Student: The target is the tRNA-binding domain of the Helicobacter hepaticus phenylalanine--tRNA ligase beta subunit: LKMPQKVVVGKILSLTPHPDADKLNVCKVSIGSQELQIVCGANNVKANQYVAVALEGAVIPHTKSGEIVIKQTNLRGIESCGMLCSSVELGLPKINDGIMVLDSTAGHLELGVELG

The starting binder is an antibody Fv: VH: EVQLLESGGGLVQPGGSLRLSCAASGFTVSEYGMSWVRQAPGKGLEWVSSIDDQRGTTYYADSVKGRFTISRDNSKNTLYLQMNSLRAEDTAVYYCARIDGYEFSPDYALAVWGQGTTVTVSS VL: QAVLTQPASLSASPGASASLTCTLRSGLNVRRAMIYWYQQKPGSPPQYLLRYYSDSEKQQGSGVPSRFSGSKDASANAGILLISGLQSEDEADYYCMIDHKNLLVFGGGTKLTVL

Structure prediction before any mutation:
């Protein structure tokens, strides 16, 4: 399966509930070289997870809205600079209920490395 | 073509029960949030219940909590509203609606509506 | 106290503009709410018009003419639906809605008469 470009390994450093949207969390996500604020509505986000981070310009093929290009946006007034992807959105089989959580038990995930 | 068609309304005595159905066509019901909204004769819109698209989490207005149950049957592509312990104030046209947003921006827009089914609770 | 308050009726002339208000009760802040608007004509289900959070975060419903727009008046704690260039077909009931703690709440509706 071919992975979209600009989807990299990230780590959720922390998260707080979005003040104005009960289903959203404001996540601080490291991709190694920088930390990004990403707003996410998945119910399985937790600190210290390794995740698939779509950076600005990534083309994500299988969202509910179809193919989308990731851009900086506002979600109920909070800036979001990327997307935490599900496996299905990336064209992979369903792995989680929510965002794809990368298997860290192998012990060697490098932040910022493209998944494809 | 996206369509919603409600059925199951009718005349029922207080304390009775009815199950409303909302048959969806042109889309997969489990991929969207869905809602029931009612409108009493000559009155405004009142949200009744919603079910979300991924976890199937259900939400209810205080006026129906404990009496009404929203559910869906994905094999029949149908949303349901089980209404128990019905009261005269539940008399209304009941609409099924699809919630059309959900990705980066939670969106509760009720963008697709059915034609409604009438429930009359009268002794 | 109602969560959302709308005037029961409003009249305006063809070609003019109508400004429909949706006031949030005290304790809620319109600046932090997404305001949804619906139109309903007699005998028909409602139709989604638009939603408005800010000028950078808004959406027009499918097929809804651009003469319908949303805004907010923060000093009045109100969402606003503006209808410019009024046409006779705009005579309808208009409802605002918000989401709050995953619950949806409608206003009581405004009947717009185009004279």
């Amino acid at each position: 399966l071919k992975m979209p470009q600009k989807v990299v390994v990230g780590k959720i450093l922390s998260l707080t509930p979005h003040p104005d949207a009960d289903k959203l969390n404001v996540c601080k996500v490291s991709i190694g070289s920088q930390e990004l604020q990403i707003v996410c509505g998945a119910n399985n986000v937790k600190a210290n997870q390794y995740v698939a981070v779509a950076l600005e310009g990534a083309v994500i093929p299988h969202t509910k809205s179809g193919e989308i290009v990731i851009k900086q946006t506002n979600l109920r007034g909070i800036e979001s600079c990327g997307m935490l992807c599900s496996s299905v959105e990336l064209g992979l089989p369903k792995i989680n209920d929510g965002i794809m959580v990368l298997d860290s038990t192998a012990g060697h995930l490098e932040l910022g490395v493209e998944l494809g | 073509e996206v369509q919603l068609l409600e059925s199951g309304g009718g005349l029922v005595q207080p304390g009775g029960s009815l199950r409303l159905s909302c048959a969806a066509s042109g889309f997969t019901v489990s991929e969207y949030g869905m809602s029931w909204v009612r409108q009493a004769p000559g009155k405004g819109l009142e949200w009744v219940s919603s079910i979300d698209d991924q976890r199937g989490t259900t939400y209810y207005a205080d006026s129906v909590k404990g009496r009404f149950t929203i559910s869906r049957d994905n094999s029949k592509n149908t949303l349901y509203l089980q209404m128990n312990s019905l009261r005269a104030e539940d008399t209304a046209v009941y609409y099924c609606a699809r919630i059309d947003g959900y990705e980066f921006s939670p969106d509760y827009a009720l963008a697709v509506w059915g034609q409604g089914t009438t429930v009359t609770v009268s002794s | 106290q109602a969560v959302l308050t709308q005037p029961a009726s409003l009249s305006a002339s063809p070609g003019a503009s109508a400004s429909l208000t949706c006031t949030l009760r005290s304790g809620l802040n319109v600046r932090r709410a997404m305001i949804y608007w619906y139109q309903q004509k007699p005998g028909s289900p409602p139709q989604y018009l638009l939603r408005y959070y800010s000028d950078s975060e808004k959406q027009q419903g499918s097929g809804v003419p651009s003469r319908f727009s949303g805004s907010k008046d923060a000093s009045a704690n109100a969402g606003i639906l503006l209808i410019s260039g009024l046409q006779s077909e705009d005579e309808a009931d208009y409802y605002c809605m918000i989401d709050h703690k995953n619950l949806l709440v409608f206003g009581g509706g405004t009947k717009l008469t185009v004279l």

Where do they meet?

Tutor: Mostly along target loops bearing Asp20, Lys23, Lys64 and Arg76. Target residues have no prefix, while H: and L: mark the antibody's heavy and light chains, each numbered sequentially. All structures and binding effects here are computed, with no experimental test.

Student: L:Asp99 in CDR-L3 forms a salt bridge with Arg76. How would L:D99P change the interaction?

Tutor: It is predicted to weaken it greatly, and no reliable binding arrangement emerges. Losing the charge pair is a likely cause, though proline could also distort the loop.

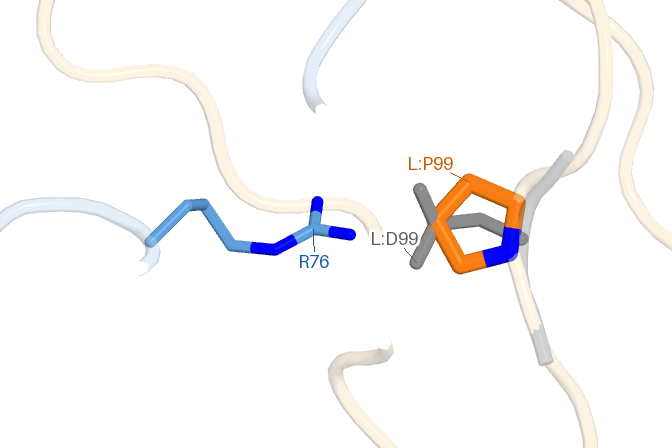
L:D99P beside Arg76, with the old side chain gray, the new one orange and target residues blue. The close-ups each come from a single predicted structure, whose polar contacts are dashed; the description keeps to bonds found in a majority of the models.

Student: H:Asp53 pairs with Lys64, H:Thr57 has no stable contact, and L:Tyr36 hydrogen-bonds to Arg76, the partner of L:Asp99. Would the H:D53W/H:T57V/L:Y36D/L:D99Y variant be preferred?

Tutor: No, the starting design is expected to bind far better. The variant cannot be placed with confidence. Removing partners of both Lys64 and Arg76 probably hurts, but no single mutation can be blamed.

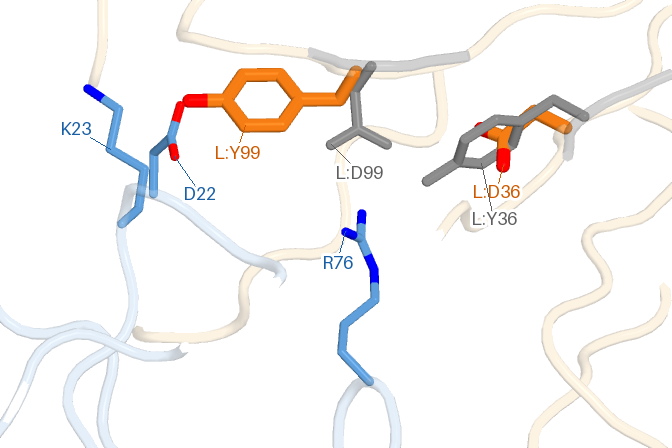
L:D99Y/L:Y36D near Asp22, Lys23 and Arg76.

Student: H:Arg55 rests against Asn43, and H:Phe104 against Ile68 and Met83. L:Glu57 hydrogen-bonds to the backbone of Arg76 and Gly77. In which direction does H:R55Q/H:F104M/L:E57W/L:D99Q push binding?

Tutor: Sharply downward in the prediction, leaving the new contacts uncertain. Arg76 again loses its acidic partner, and tryptophan cannot accept hydrogen bonds as glutamate does. Either could matter. The starting design stays.

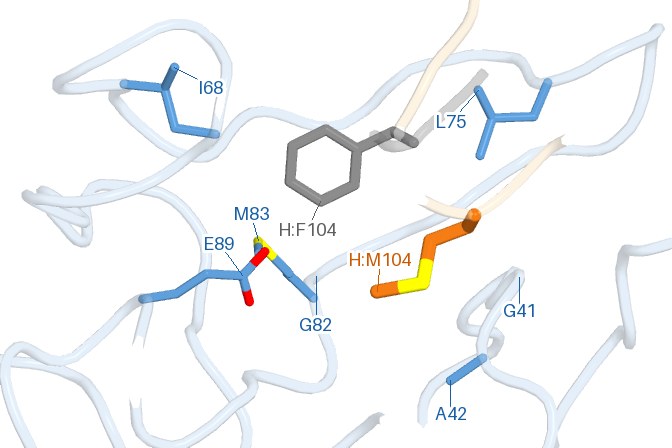
H:F104M near Ile68 and Met83, superimposed on the earlier design's pose.

Student: How would H:F104Y/L:R32K change things? It alters that same ring and replaces L:Arg32, which forms a salt bridge with Asp20.

Tutor: It would strengthen modeled binding, making this the best design so far. H:Tyr104 still lies against Ile68 and Met83, while L:Lys32 touches Asp20 without the salt bridge. These contacts do not explain the gain.

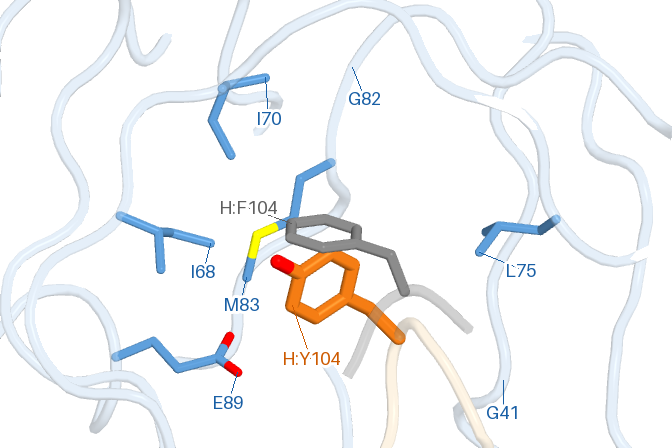
H:F104Y among Gly41, Ile68 and Met83.

Student: H:Glu31 bonds to Lys64 through its own backbone, and H:Gly101 grazes that lysine. Would H:E31Y/H:G101F/L:Y36L/L:D99R, which also replaces two Arg76 partners, be preferred?

Tutor: No, predicted binding is far poorer. H:Tyr31 keeps the backbone bond and reaches Val88, while H:Phe101 only brushes Ser65. L:Leu36 loses the Arg76 hydrogen bond, and L:Arg99 puts a positive charge beside Arg76. That disruption plausibly outweighs the new salt bridges, including L:Arg99 to Asp22 and H:Asp107 to Arg76.

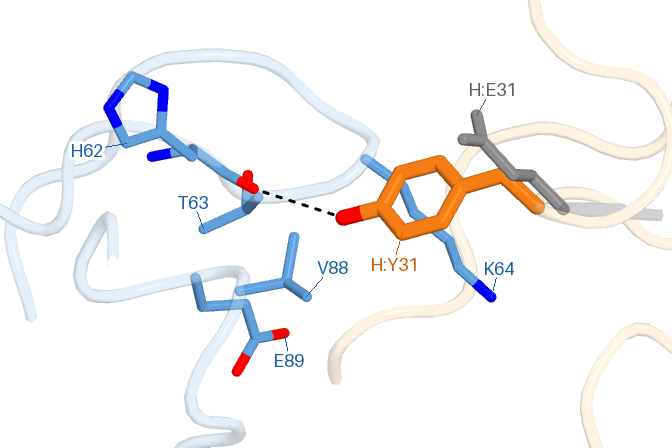
H:E31Y near Lys64 and Val88.

Student: H:Tyr102 in CDR-H3 leans on Lys64. Which way does H:Y102E push binding?

Tutor: Upward, by prediction, and it is kept. Glutamate retains that contact and adds hydrogen bonds to the backbone of Lys64 and Ser65 and to the Ser65 side chain. A carboxylate can accept several such bonds, which apparently outweighs having the negative Glu89 nearby.

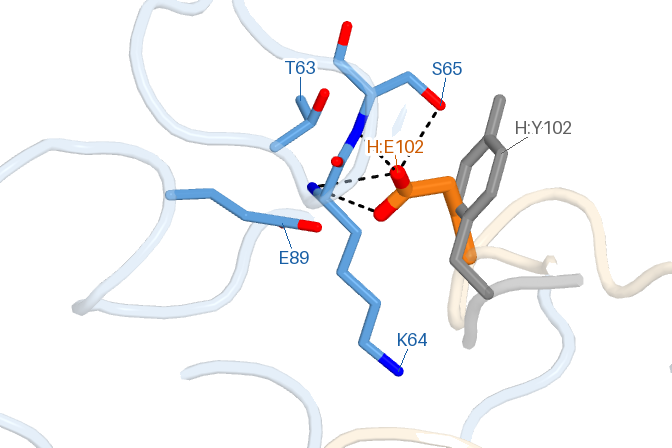
H:Y102E with Lys64, Ser65 and Glu89.

Student: H:Glu103 now touches Ala42 and Gly98 and shares a backbone hydrogen bond with Gly41. How would H:E103Y change the interaction?

Tutor: It is expected to strengthen it, so it carries forward. Tyrosine keeps those contacts, reaches Ser86 and hydrogen-bonds to the Gly98 backbone. Its ring probably fills the space better while still offering a polar tip.

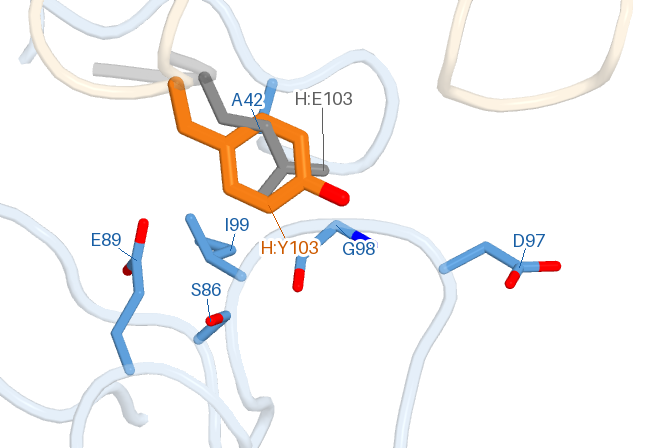
H:E103Y among Ala42, Ser86 and Gly98.

Student: The backbone of H:Gly101 now bonds to Lys64. Would H:G101A be preferred over the best design so far?

Tutor: No, their predicted binding is about equal, so glycine stays. The bond survives, and the added methyl group seems tolerated without contributing anything.

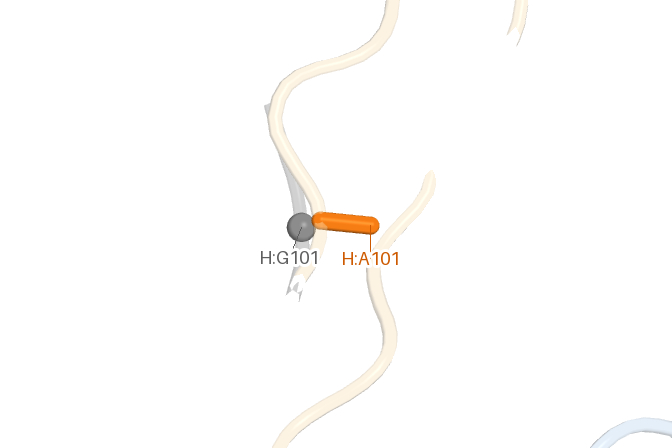
H:G101A, with no target residue close enough to be drawn.

Student: In which direction does H:G101I/H:E102R/L:M34I/L:Y53S push binding? The two heavy-chain residues hold Lys64, L:Met34 and L:Tyr53 lie against Arg76, and L:Tyr53 also bonds to its backbone.

Tutor: Steeply downward in the model, with no dependable pose, so it is dropped. Arginine cannot accept the hydrogen bonds that H:Glu102 does, and serine lacks tyrosine's reach, so both patches may suffer.

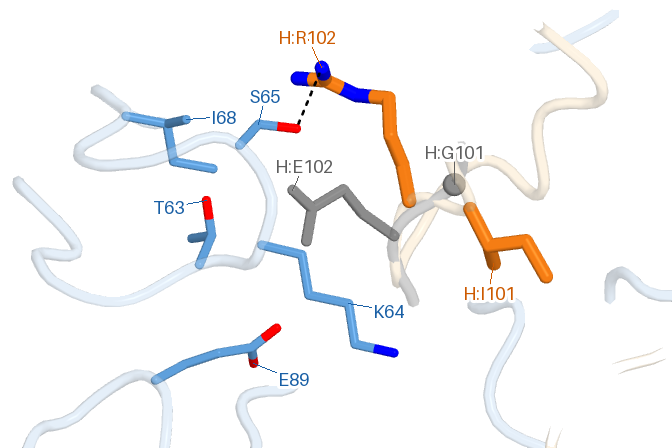
H:E102R/H:G101I near Lys64, Ser65 and Glu89.

Student: H:Arg55 now only skims Asn43 and Asn44, while L:Glu57 touches Leu75 and bonds to the Arg76 and Gly77 backbone. What would H:R55P/L:E57D do?

Tutor: It would weaken predicted binding and is not kept. The shorter L:Asp57 touches Asn74 and keeps only the Arg76 bond. H:Pro55 hardly meets Asn43, and neighboring H:Gln54 rearranges, losing its bonds to the Gly41 and Asn43 backbone while gaining other contacts. Either mutation could be responsible.

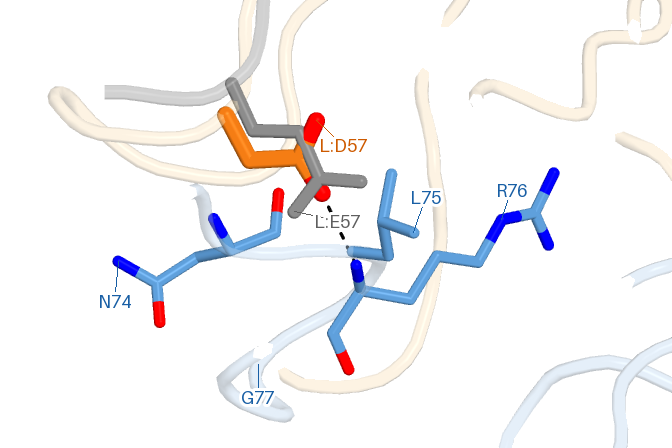
L:E57D beside Asn74, Leu75, Arg76 and Gly77.

Student: H:Tyr104 sits against Thr63, Ile68 and Met83, and L:Tyr36 still bonds to Arg76. Would H:Y104R/L:Y36W be preferred?

Tutor: No, the best design so far is computed to bind better. H:Arg104 retains only Met83, and L:Trp36 scarcely reaches Arg76. Reduced nonpolar packing and the missing hydrogen bond are both plausible costs.

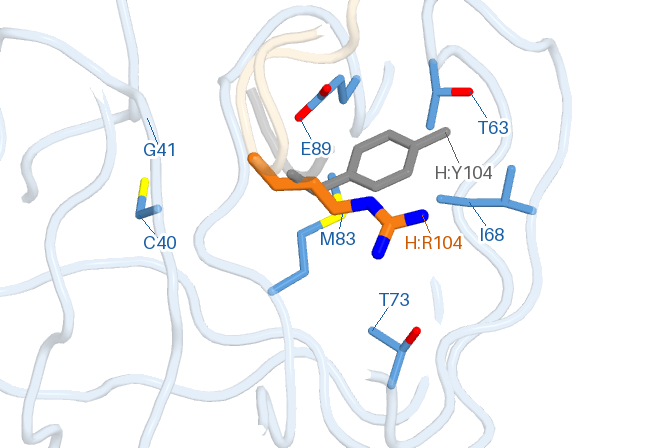
H:Y104R near Thr63, Ile68 and Met83.

Student: H:Gln54 hydrogen-bonds to Gly41 and Asn43, and L:Glu57 holds the Arg76 loop. Where does H:Q54S/L:E57R push binding?

Tutor: Far downward, the prediction says, and it is set aside. There is no trustworthy pose to inspect, but serine may be too short for glutamine's bonds, and arginine is poorly suited to backbone NH groups.

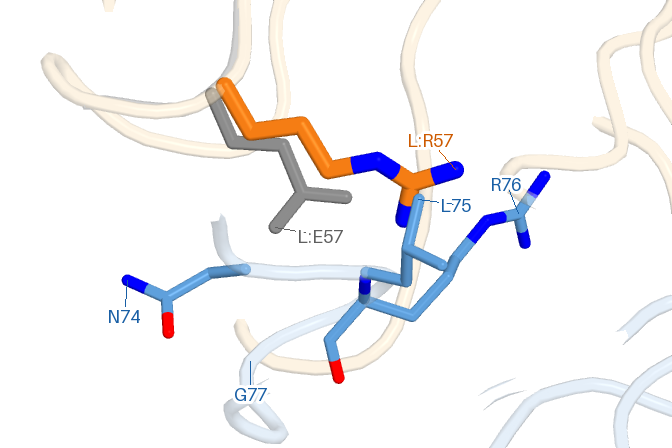
L:E57R near Arg76 and Gly77, overlaid on the earlier design's pose.

Student: H:Tyr108 contacts Lys23. How would H:Y108W/L:E57Q, which also neutralizes that glutamate at the Arg76 loop, change the interaction?

Tutor: It is predicted to weaken it, so neither mutation stays. H:Trp108 still meets Lys23, and L:Gln57 keeps Leu75 and the Arg76 bond but loses Gly77. The amide may be a poorer acceptor here, though the bulkier tryptophan could also contribute.

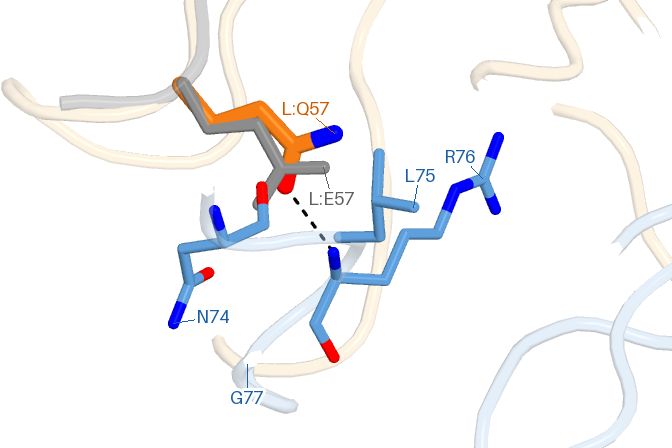
L:E57Q beside Leu75, Arg76 and Gly77.

Student: H:Ser105 grazes Leu75, H:Pro106 rests on Leu24 and Gly41, and L:Ser56 brushes Asn74, next to the backbone bonds of L:Glu57. Would H:S105T/H:P106D/L:S56L/L:E57D be preferred?

Tutor: Yes, it is expected to bind better and is kept. H:Asp106 contacts Ala21, Lys23 and Leu24, hydrogen-bonds to the backbone of Asp22 and Lys23, and bonds to Arg76 through its own backbone. H:Thr105 just reaches Leu24, while L:Leu56 and L:Asp57 both meet Asn74. H:Tyr103 shifts from Gly41, Ser86 and Gly98 toward Thr63. The new bonds may drive the gain, but no mutation is isolated. L:E57D also appears in a losing variant, so its own effect is unclear.

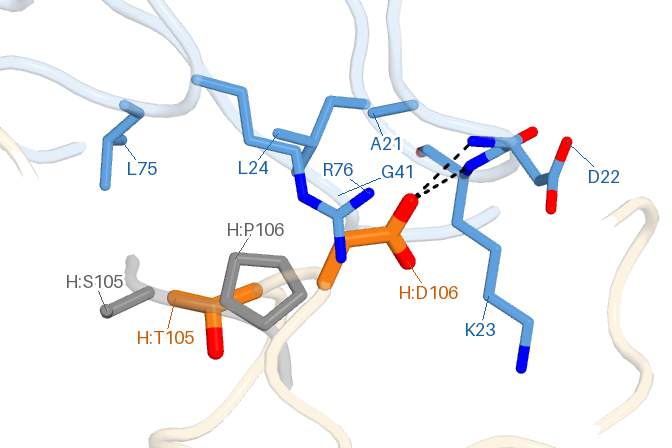
H:P106D/H:S105T near Asp22, Lys23, Leu24 and Arg76.

Student: Which design is best overall?

Tutor: The one carrying H:Y102E/H:E103Y/H:F104Y/H:S105T/H:P106D and L:R32K/L:S56L/L:E57D, predicted to bind far better than the start: VH: EVQLLESGGGLVQPGGSLRLSCAASGFTVSEYGMSWVRQAPGKGLEWVSSIDDQRGTTYYADSVKGRFTISRDNSKNTLYLQMNSLRAEDTAVYYCARIDGEYYTDDYALAVWGQGTTVTVSS VL: QAVLTQPASLSASPGASASLTCTLRSGLNVRKAMIYWYQQKPGSPPQYLLRYYSDLDKQQGSGVPSRFSGSKDASANAGILLISGLQSEDEADYYCMIDHKNLLVFGGGTKLTVL

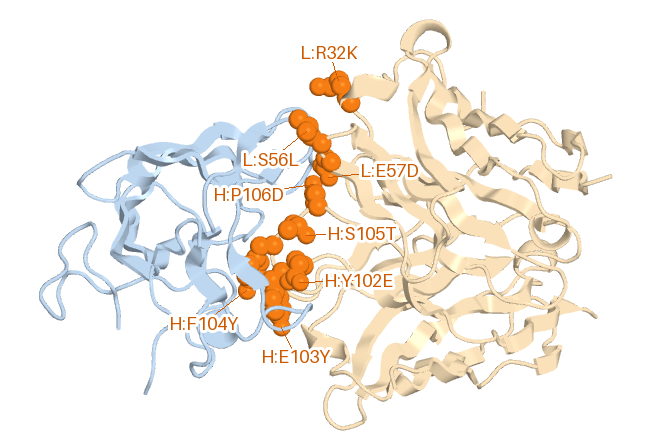
The final complex, with the target pale blue, the binder pale orange and side chains that differ from the start as orange spheres.

Student: What does this target want from a binder?

Tutor: The predictions favor surrounding Arg76 with an acid at L:99, tyrosines at L:36 and L:53, and L:Met34. In the final model, H:Asp52 pairs with Lys23, H:Asp53 with Lys64, and L:Lys32 with Asp20.

They also favor hydrogen-bond partners for exposed loop backbone: carboxylates at H:102, H:106 and L:57, and glutamine at H:54. Tyrosines suit H:103 and H:104, though their placement varies: H:Tyr103 ends up against Thr63, Lys64 and Glu89, and H:Tyr104 against Gly41, Ala42, Ser86 and Gly98. Only H:Y102E and H:E103Y show gains on their own.

The predictions argue against replacing L:Asp99, since every such variant fares far worse. They also disfavor arginine at H:102, H:104 or L:57 and removing L:Tyr36, though that evidence comes only from combined mutations.